Side-chain replacements in a minibinder against Clp protease subunit 2

The target is the bacterial ATP-dependent Clp protease proteolytic subunit 2.

Target sequence: MSETKQTVFDRLLQERIVWLGEAIDDKLANEICAKILLLNADDPKEDIFLYINSPGGSITAGMAIYDTMQFVSNDIVTVGIGMAASMGQVLLTSGTQNKRYIMPNARVLLHQPLAGFGGTASDIQTQAKLILDMKYRLSQITASRTGKTVEQIMEDGDRDHWFTAEEALEYGFVDHIRTE

Starting binder sequence: SKKFDLSPFYKIKSPIFVINFAKILIEALKKRAQEYKESGESKEEEEDLEQFAKEVQELRKEFIERAKQ

Predicted structure:
């Protein structure tokens, strides 16, 4: 049988590091969720580290990761590196309180991604309702995690607003800027 | 009068978000209505999409007025 090649990310997983390094789709979300569940089963008390360098992506896929993060008994240490945009920002901010980090040159985008509309008038009405409901839910999560109101989060997200690491800390997206 | 359920818009506490989202939705509805018009597939769907766009436009005007106050 051929030897199985272990990736560098597989080795990082052995150190309890889960790397979210691409746009979020269903396949990625399943892999991330499975890794978090595996680490929880391996040790239900030790921290799980989630590194996030992501432009966001599918909201439903991202919510699967979010739910898994809240479900496990472990503290989830989040680390924003490069970029945490849209759903990536939500996941970064949803780490365990006081264990949310951002690298000094990373950027955070509070962003309103909009999918295209298609089909009949009825189809588009359903699609619009889903987007509005999810926008509200994501705003609730971010508000609760930053200490802002839902209204403030929605207003700040109406335009692409790239936060520096210092701005993200002040806004409440993270707890620490990681320099060491 | 109103054919479509627009109640989900009123849950959104930012008039600016609603104004911008409604604009995008209106553009998509009009584009889709034009597609039905060109294909001739369904006059009913073309008309429904145009009515939906009209209702969203009225809602958008309401939120623009709210933002001025």
């Amino acid at each position: 049988m051929s030897e199985t090649k272990q990736t560098v990310f597989d080795r990082l997983l052995q150190e309890r590091i889960v790397w979210l390094g691409e746009a979020i789709d269903d396949k990625l979300a399943n892999e991330i969720c499975a890794k978090i569940l595996l680490l929880n089963a391996d040790d239900p008390k030790e921290d799980i580290f989630l590194y996030i360098n992501s432009p966001g992506g599918s909201i439903t896929a991202g919510m699967a990761i979010y739910d898994t993060m809240q479900f496990v008994s472990n503290d989830i240490v989040t680390v924003g590196i490069g970029m945490a945009a849209s759903m990536g920002q939500v996941l970064l901010t949803s780490g365990t309180q006081n264990k949310r980090y951002i690298m000094p040159n990373a950027r955070v985008l509070l962003h309103q991604p909009l999918a295209g509309f298609g089909g009949t008038a009825s189809d588009i009405q359903t699609q619009a309702k889903l987007i509005l409901d999810m926008k509200y839910r994501l705003s609730q999560i971010t508000a609760s995690r930053t200490g802002k109101t839902v209204e403030q989060i929605m207003e700040d997200g109406d335009r692409d607003h790239w936060f520096t690491a210092e701005e993200a800390l002040e806004y409440g997206f993270v707890d620490h800027i990681r320099t060491e | 009068s109103k054919k479509f359920d627009l109640s989900p818009f009123y849950k959104i506490k930012s008039p600016i978000f609603v104004i911008n989202f409604a604009k995008i939705l209106i553009e998509a509805l009009k584009k889709r209505a034009q597609e039905y018009k060109e294909s001739g597939e369904s006059k009913e769907e073309e008309e429904d999409l145009e009515q939906f766009a009209k209702e969203v436009q009225e809602l958008r005007k309401e939120f623009i007025e709210r933002a001025k106050q």

All structures and effects on binding described here come from a model, and none has been measured.

The first design, Lys11Arg, leaves predicted affinity about where it was. Lys11, in the binder's first helix, forms a salt bridge with Asp133 of the target, and arginine forms the same bridge. Either long, positively charged side chain seems able to serve this carboxylate. The starting sequence remains the best design so far.

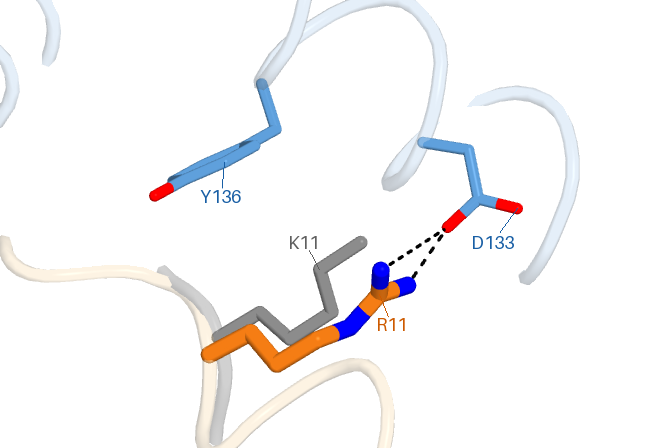
Lys11Arg beside target Asp133 and Tyr136, with the old side chain in gray, the new one in orange and the target's residues in blue. Dashes in these pictures mark polar contacts in a single prediction; a bond that most other predictions lack is treated as absent in the text.

Asp48Glu also ranks level with the starting binder and is not kept. Position 48, in the third helix, only grazes target Ala121 with either residue. Glutamate preserves the charge and adds a methylene group, but the extra reach finds no new partner.

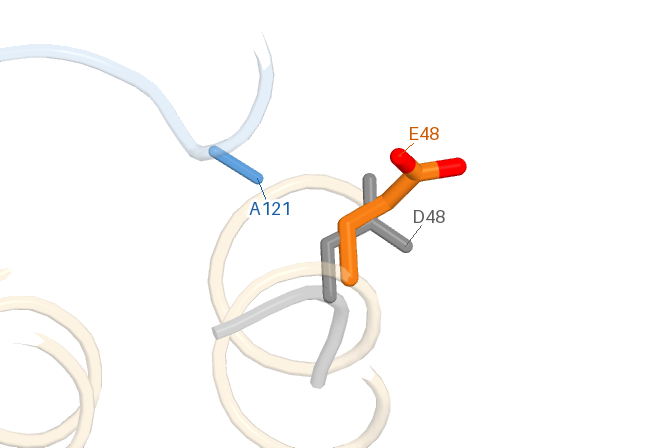
Asp48Glu shown with target Ala121.

With Ala28Leu, predicted binding is weaker, and alanine stays. Ala28, in the second helix, rests against Phe117 in a target loop. Leucine keeps that contact and reaches target Ile124, but the binder's nearby Leu25 loses touch with target Ala128. The larger side chain probably crowds a patch that already fits closely, so that added hydrophobic surface comes at a neighbor's expense.

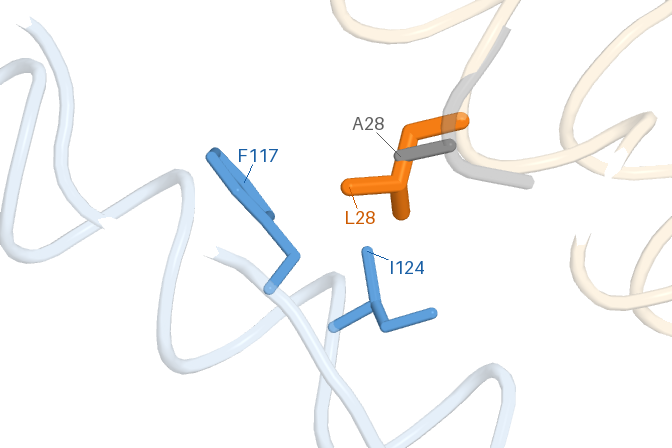
Ala28Leu with Phe117 and Ile124 of the target.

The calculation is indifferent to Glu45Asp. From the third helix, Glu45 lies against target Thr120 and accepts a hydrogen bond from the backbone of Ala121. The shorter aspartate gives up that bond and only brushes Thr120, which suggests that these interactions contribute little on balance. The replacement is not carried forward.

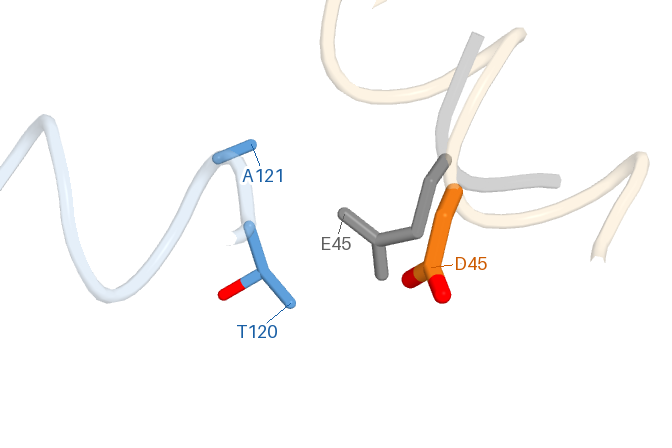
Glu45Asp next to target Thr120 and Ala121.

Leu29Met makes no appreciable difference to the ranking, so leucine is retained. Both side chains extend from the second helix to meet target Ile124. Methionine is unbranched and more flexible, but it is similar in size and also nonpolar, which appears to be enough for this aliphatic partner.

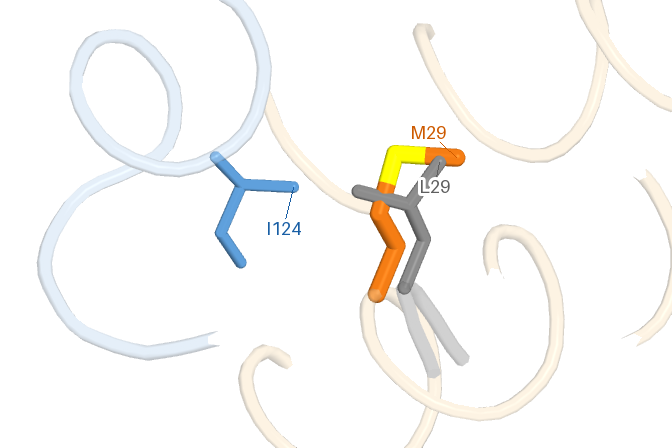
Leu29Met alongside target Ile124.

Predicted affinity falls sharply with Leu49Gln, and the replacement is dropped. In the starting complex, Leu49 of the third helix sits against the methyl group of target Ala121. With glutamine, the model cannot place the binder reliably, so no new contacts can be described. One plausible reading is that a polar amide is poorly accommodated in this nonpolar spot. It might also disturb the packing of the binder's own helices.

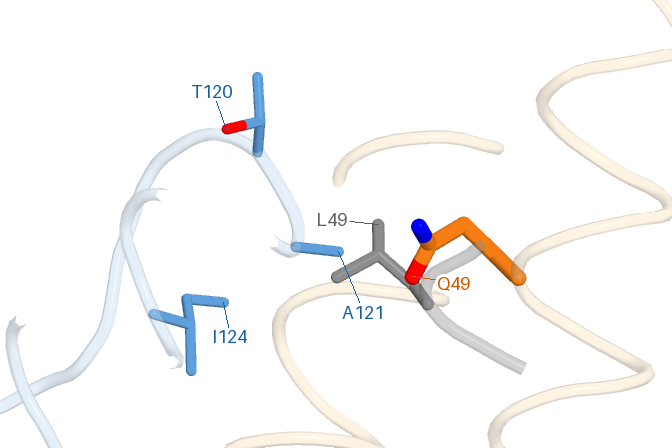
Leu49Gln, with the variant laid onto the earlier design's pose, near target Thr120, Ala121 and Ile124.

Leu25Tyr is disfavored by the calculation. Leu25, in the second helix, contacts target Phe117 and Ala128, and tyrosine keeps both while adding Ile124. Elsewhere, binder Phe17 gains target Leu132 and Met154, but binder Phe4 leaves Ala121 and Gln125, and binder Pro8 leaves Leu132. The bulky ring seems to shift the binder enough to loosen its N-terminal segment. The starting sequence is still the best design so far.

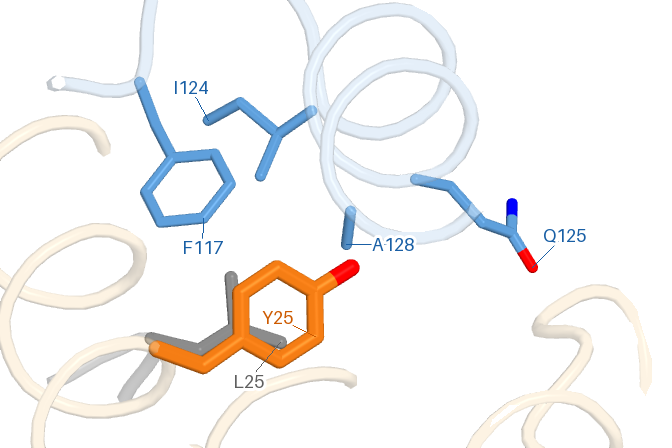
Leu25Tyr among target Phe117, Ile124, Gln125 and Ala128.

For Phe4Met, predicted binding is essentially unchanged. Phe4, in the binder's N-terminal loop, covers target Ala121 and Gln125, whereas methionine meets only Gln125. Binder Phe52 picks up Ala121 while losing target Ile124. This exchange may compensate for the missing ring, but it brings no advantage, and Phe4 stays.

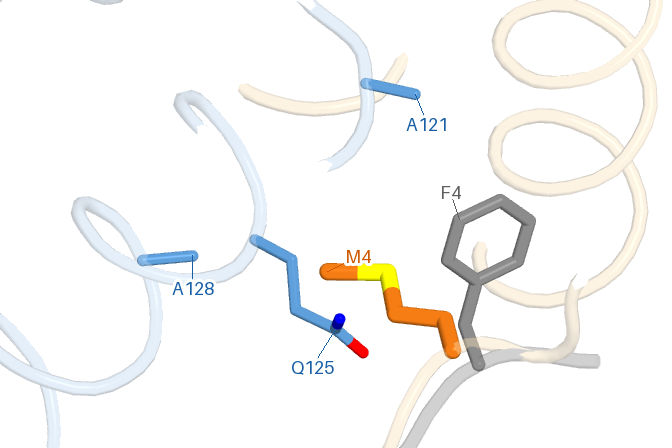
Phe4Met with target Ala121, Gln125 and Ala128.

Ile16Leu ranks neither higher nor lower and is set aside. Ile16, near the start of the second helix, leans on target Asp158, and its isomer leucine makes only a glancing contact there. A hydrocarbon side chain can offer a carboxylate neither a hydrogen bond nor a countercharge, so loosening this contact probably costs little.

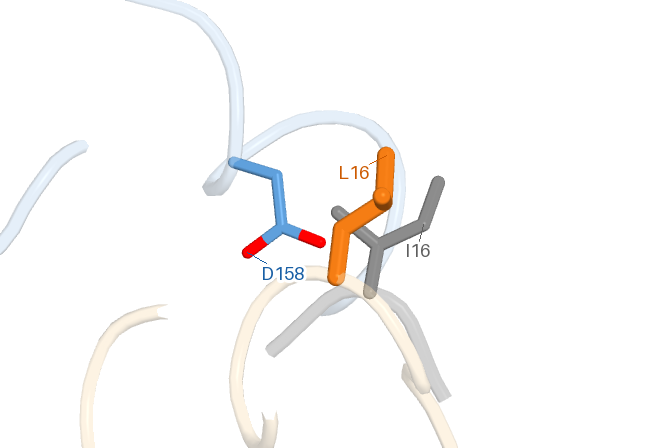
Ile16Leu beside target Asp158.

Ile24Asp is expected to enhance affinity and becomes the best design so far. Ile24, in the second helix, lies at the fringe of target Leu114 and Phe117, while aspartate settles against Leu114. Contacts also change farther away. Binder Ile16 gains target Glu151 and Glu155, and binder Phe17 gains Leu132. In return, binder Pro8 and Ile12 lose target Leu132 and Met154, respectively, and the salt bridge from binder Lys11 to Asp133 disappears. A carboxylate is no natural partner for leucine, and the local contacts do not explain the gain. The benefit may lie in the altered seating of the binder.

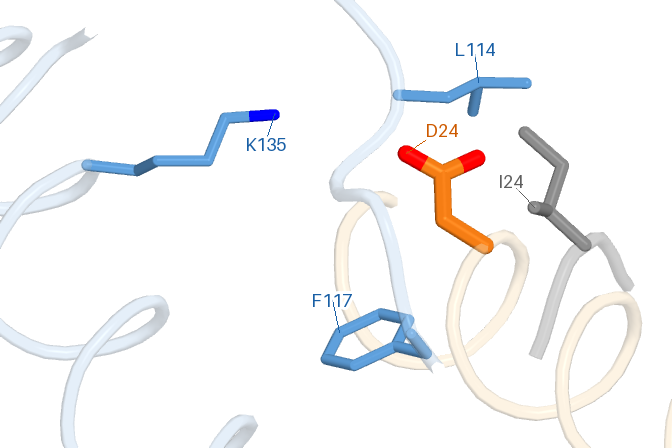
Ile24Asp with target Leu114, Phe117 and Lys135.

On the Asp24 background, Ser14Asn ranks far lower and is discarded. In the best design so far, Ser14, in the loop before the second helix, forms a hydrogen bond with target Glu151. Asparagine touches Glu151 and Met154 but does not make that bond. Binder Ile16 also loses target Glu151 and Glu155, and binder Phe17 loses Ser139. The small hydroxyl side chain probably lets this loop approach closely, whereas the larger amide unsettles the start of the helix.

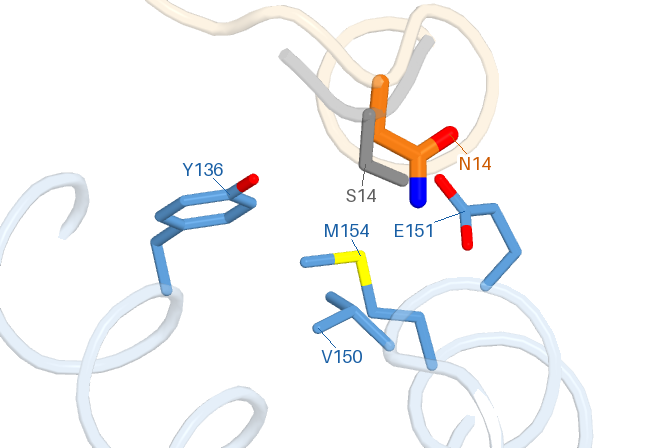
Ser14Asn among target Tyr136, Val150, Glu151 and Met154.

Phe17His is expected to reduce affinity, so phenylalanine remains. Phe17, in the second helix, nestles among target Leu132, Lys135, Tyr136, Ser139 and Met154. Histidine keeps these partners apart from Ser139 and makes a hydrogen bond to the backbone of Leu132, while binder Ser14 gains target Tyr136 and Met154. The smaller, more polar ring is likely a poorer match for this largely nonpolar site, and the new bond may not repay the cost of removing water from the imidazole.

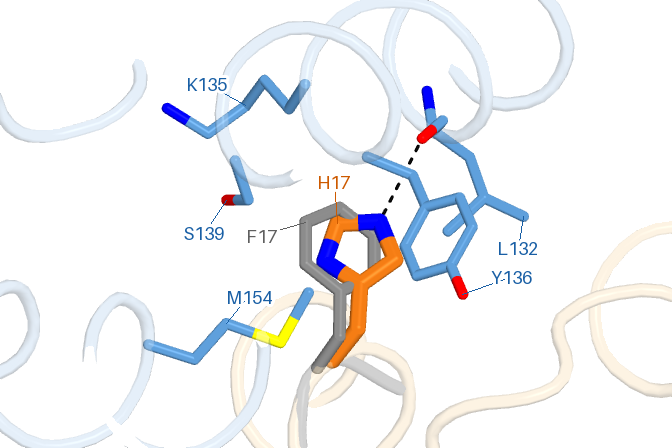
Phe17His surrounded by target Leu132, Lys135, Tyr136, Ser139 and Met154.

Tyr36Gln lowers predicted affinity and is not adopted. Tyr36, late in the second helix, only skims target Gly119 and Thr120, and glutamine has no lasting contact with the target. Binder Arg32 also stops lying against Gly119, and the more distant binder Phe17 loses target Ser139. The ring may help to hold Arg32 against the target loop, a supporting role that its slight direct contact would not suggest.

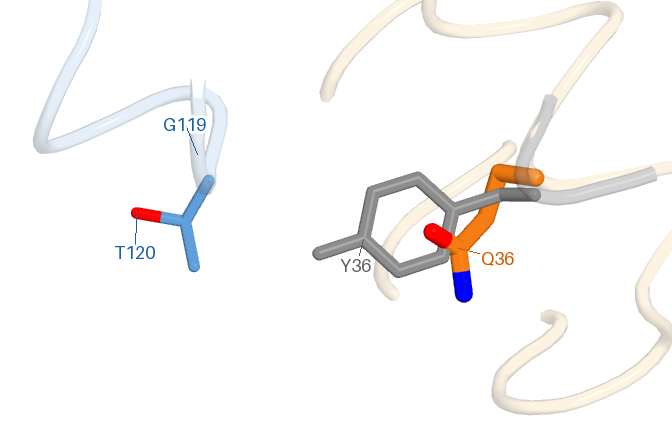
Tyr36Gln near target Gly119 and Thr120.

The calculation shows no preference between Pro8Phe and the best design so far, and proline is kept. Pro8, in the first helix, touches target Lys129, while phenylalanine spreads across Ala128, Lys129 and Leu132. Binder Ile16 meanwhile loses target Glu155. There is evidently room for a ring in the model, but the broader contact yields no net gain, perhaps because proline's rigidity is given up.

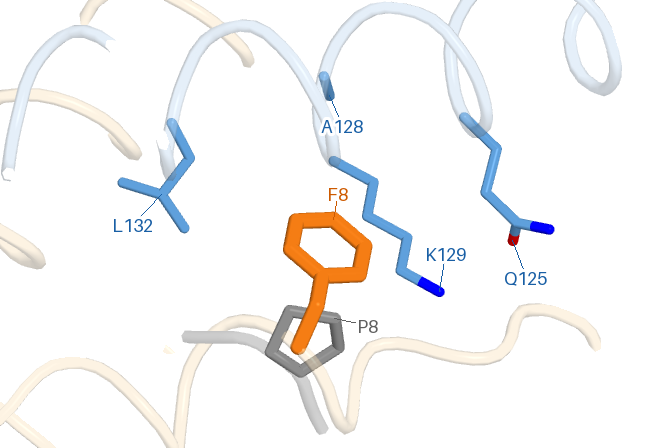
Pro8Phe with target Gln125, Ala128, Lys129 and Leu132.

Predicted affinity rises with Asn20Tyr, which joins Asp24 in the best design so far. Asn20, in the second helix, reaches only target Met154. Tyrosine extends along that target helix over Met154, Glu155 and Asp158, and binder Lys23 forms a new salt bridge with Asp158, although binder Ile16 loses Glu155. An aromatic ring with a polar tip suits a surface that mixes methionine with acidic residues. Both the wider coverage and the salt bridge may contribute, and this design does not separate them.

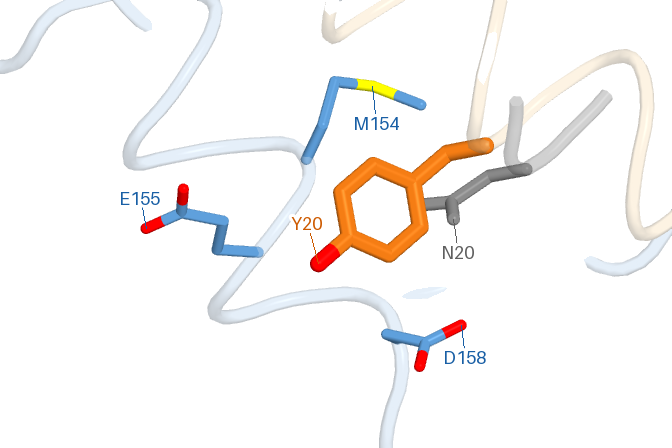
Asn20Tyr alongside target Met154, Glu155 and Asp158.

Phe17Tyr holds predicted binding at about the same level and is not carried forward. In the best design so far, Phe17 contacts target Leu132, Lys135, Tyr136, Ser139, Val150 and Met154. Tyrosine loses Ser139 and Val150 but forms hydrogen bonds to the backbone of Leu132 and Tyr136, apparently an even trade. Histidine also lost Ser139 and gained a backbone bond, yet ranked lower, so retaining the larger, benzene-type ring seems to be what matters here.

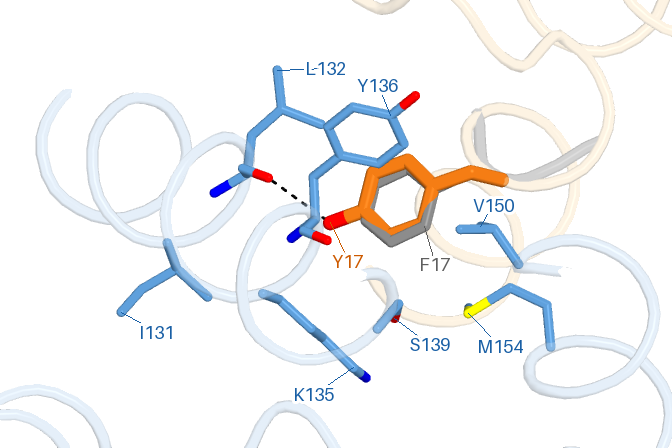
Phe17Tyr among target Ile131, Leu132, Lys135, Tyr136, Ser139, Val150 and Met154.

The best design overall is Asn20Tyr/Ile24Asp. It ranks far higher than the starting binder, and its interface is modelled with confidence.

Final binder sequence: SKKFDLSPFYKIKSPIFVIYFAKDLIEALKKRAQEYKESGESKEEEEDLEQFAKEVQELRKEFIERAKQ

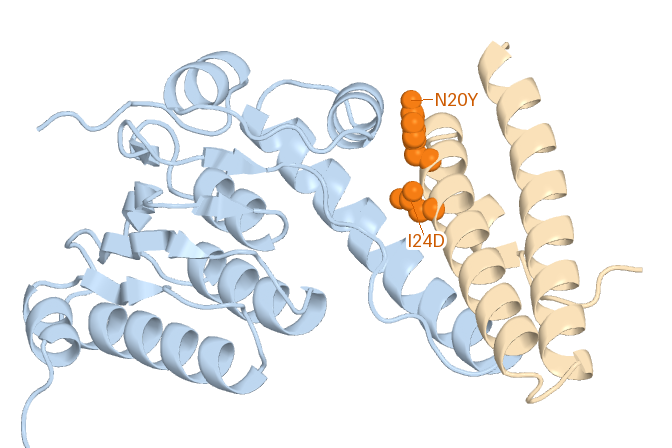
The whole final complex, with the target in pale blue, the binder in pale orange and the side chains that differ from the start as orange spheres.

Against this target, the predictions favor a binder whose second helix carries most of the interface with closely fitted, mainly nonpolar side chains. Binder position 17 calls for phenylalanine or tyrosine in the site around target Leu132, Tyr136 and Met154. Binder Phe21 covers target Leu114, Ile131, Leu132 and Lys135, though it was never varied. Toward target Phe117, Ile124 and Ala128, the favored binder residues are leucine at 25, a small alanine at 28, and leucine or methionine at 29. From the third helix, Leu49 supplies a nonpolar partner for target Ala121, with the untested Phe52 alongside.

Around this center, the predictions favor binder Ser14 for its hydrogen bond to target Glu151, Tyr20 along the target's Met154 to Asp158 stretch with Lys23 pairing with Asp158, and Tyr36 together with Arg32 at the target's Gly119 loop. Aspartate is preferred to isoleucine at binder position 24, although the reason is uncertain and it lies near the like charge of target Asp158. Binder positions 4, 8, 11, 16, 45 and 48 tolerate the replacements tried without benefiting from them. The changes to avoid are extra bulk at 25 or 28, histidine at 17, glutamine at 36 and, above all, asparagine at 14 or glutamine at 49.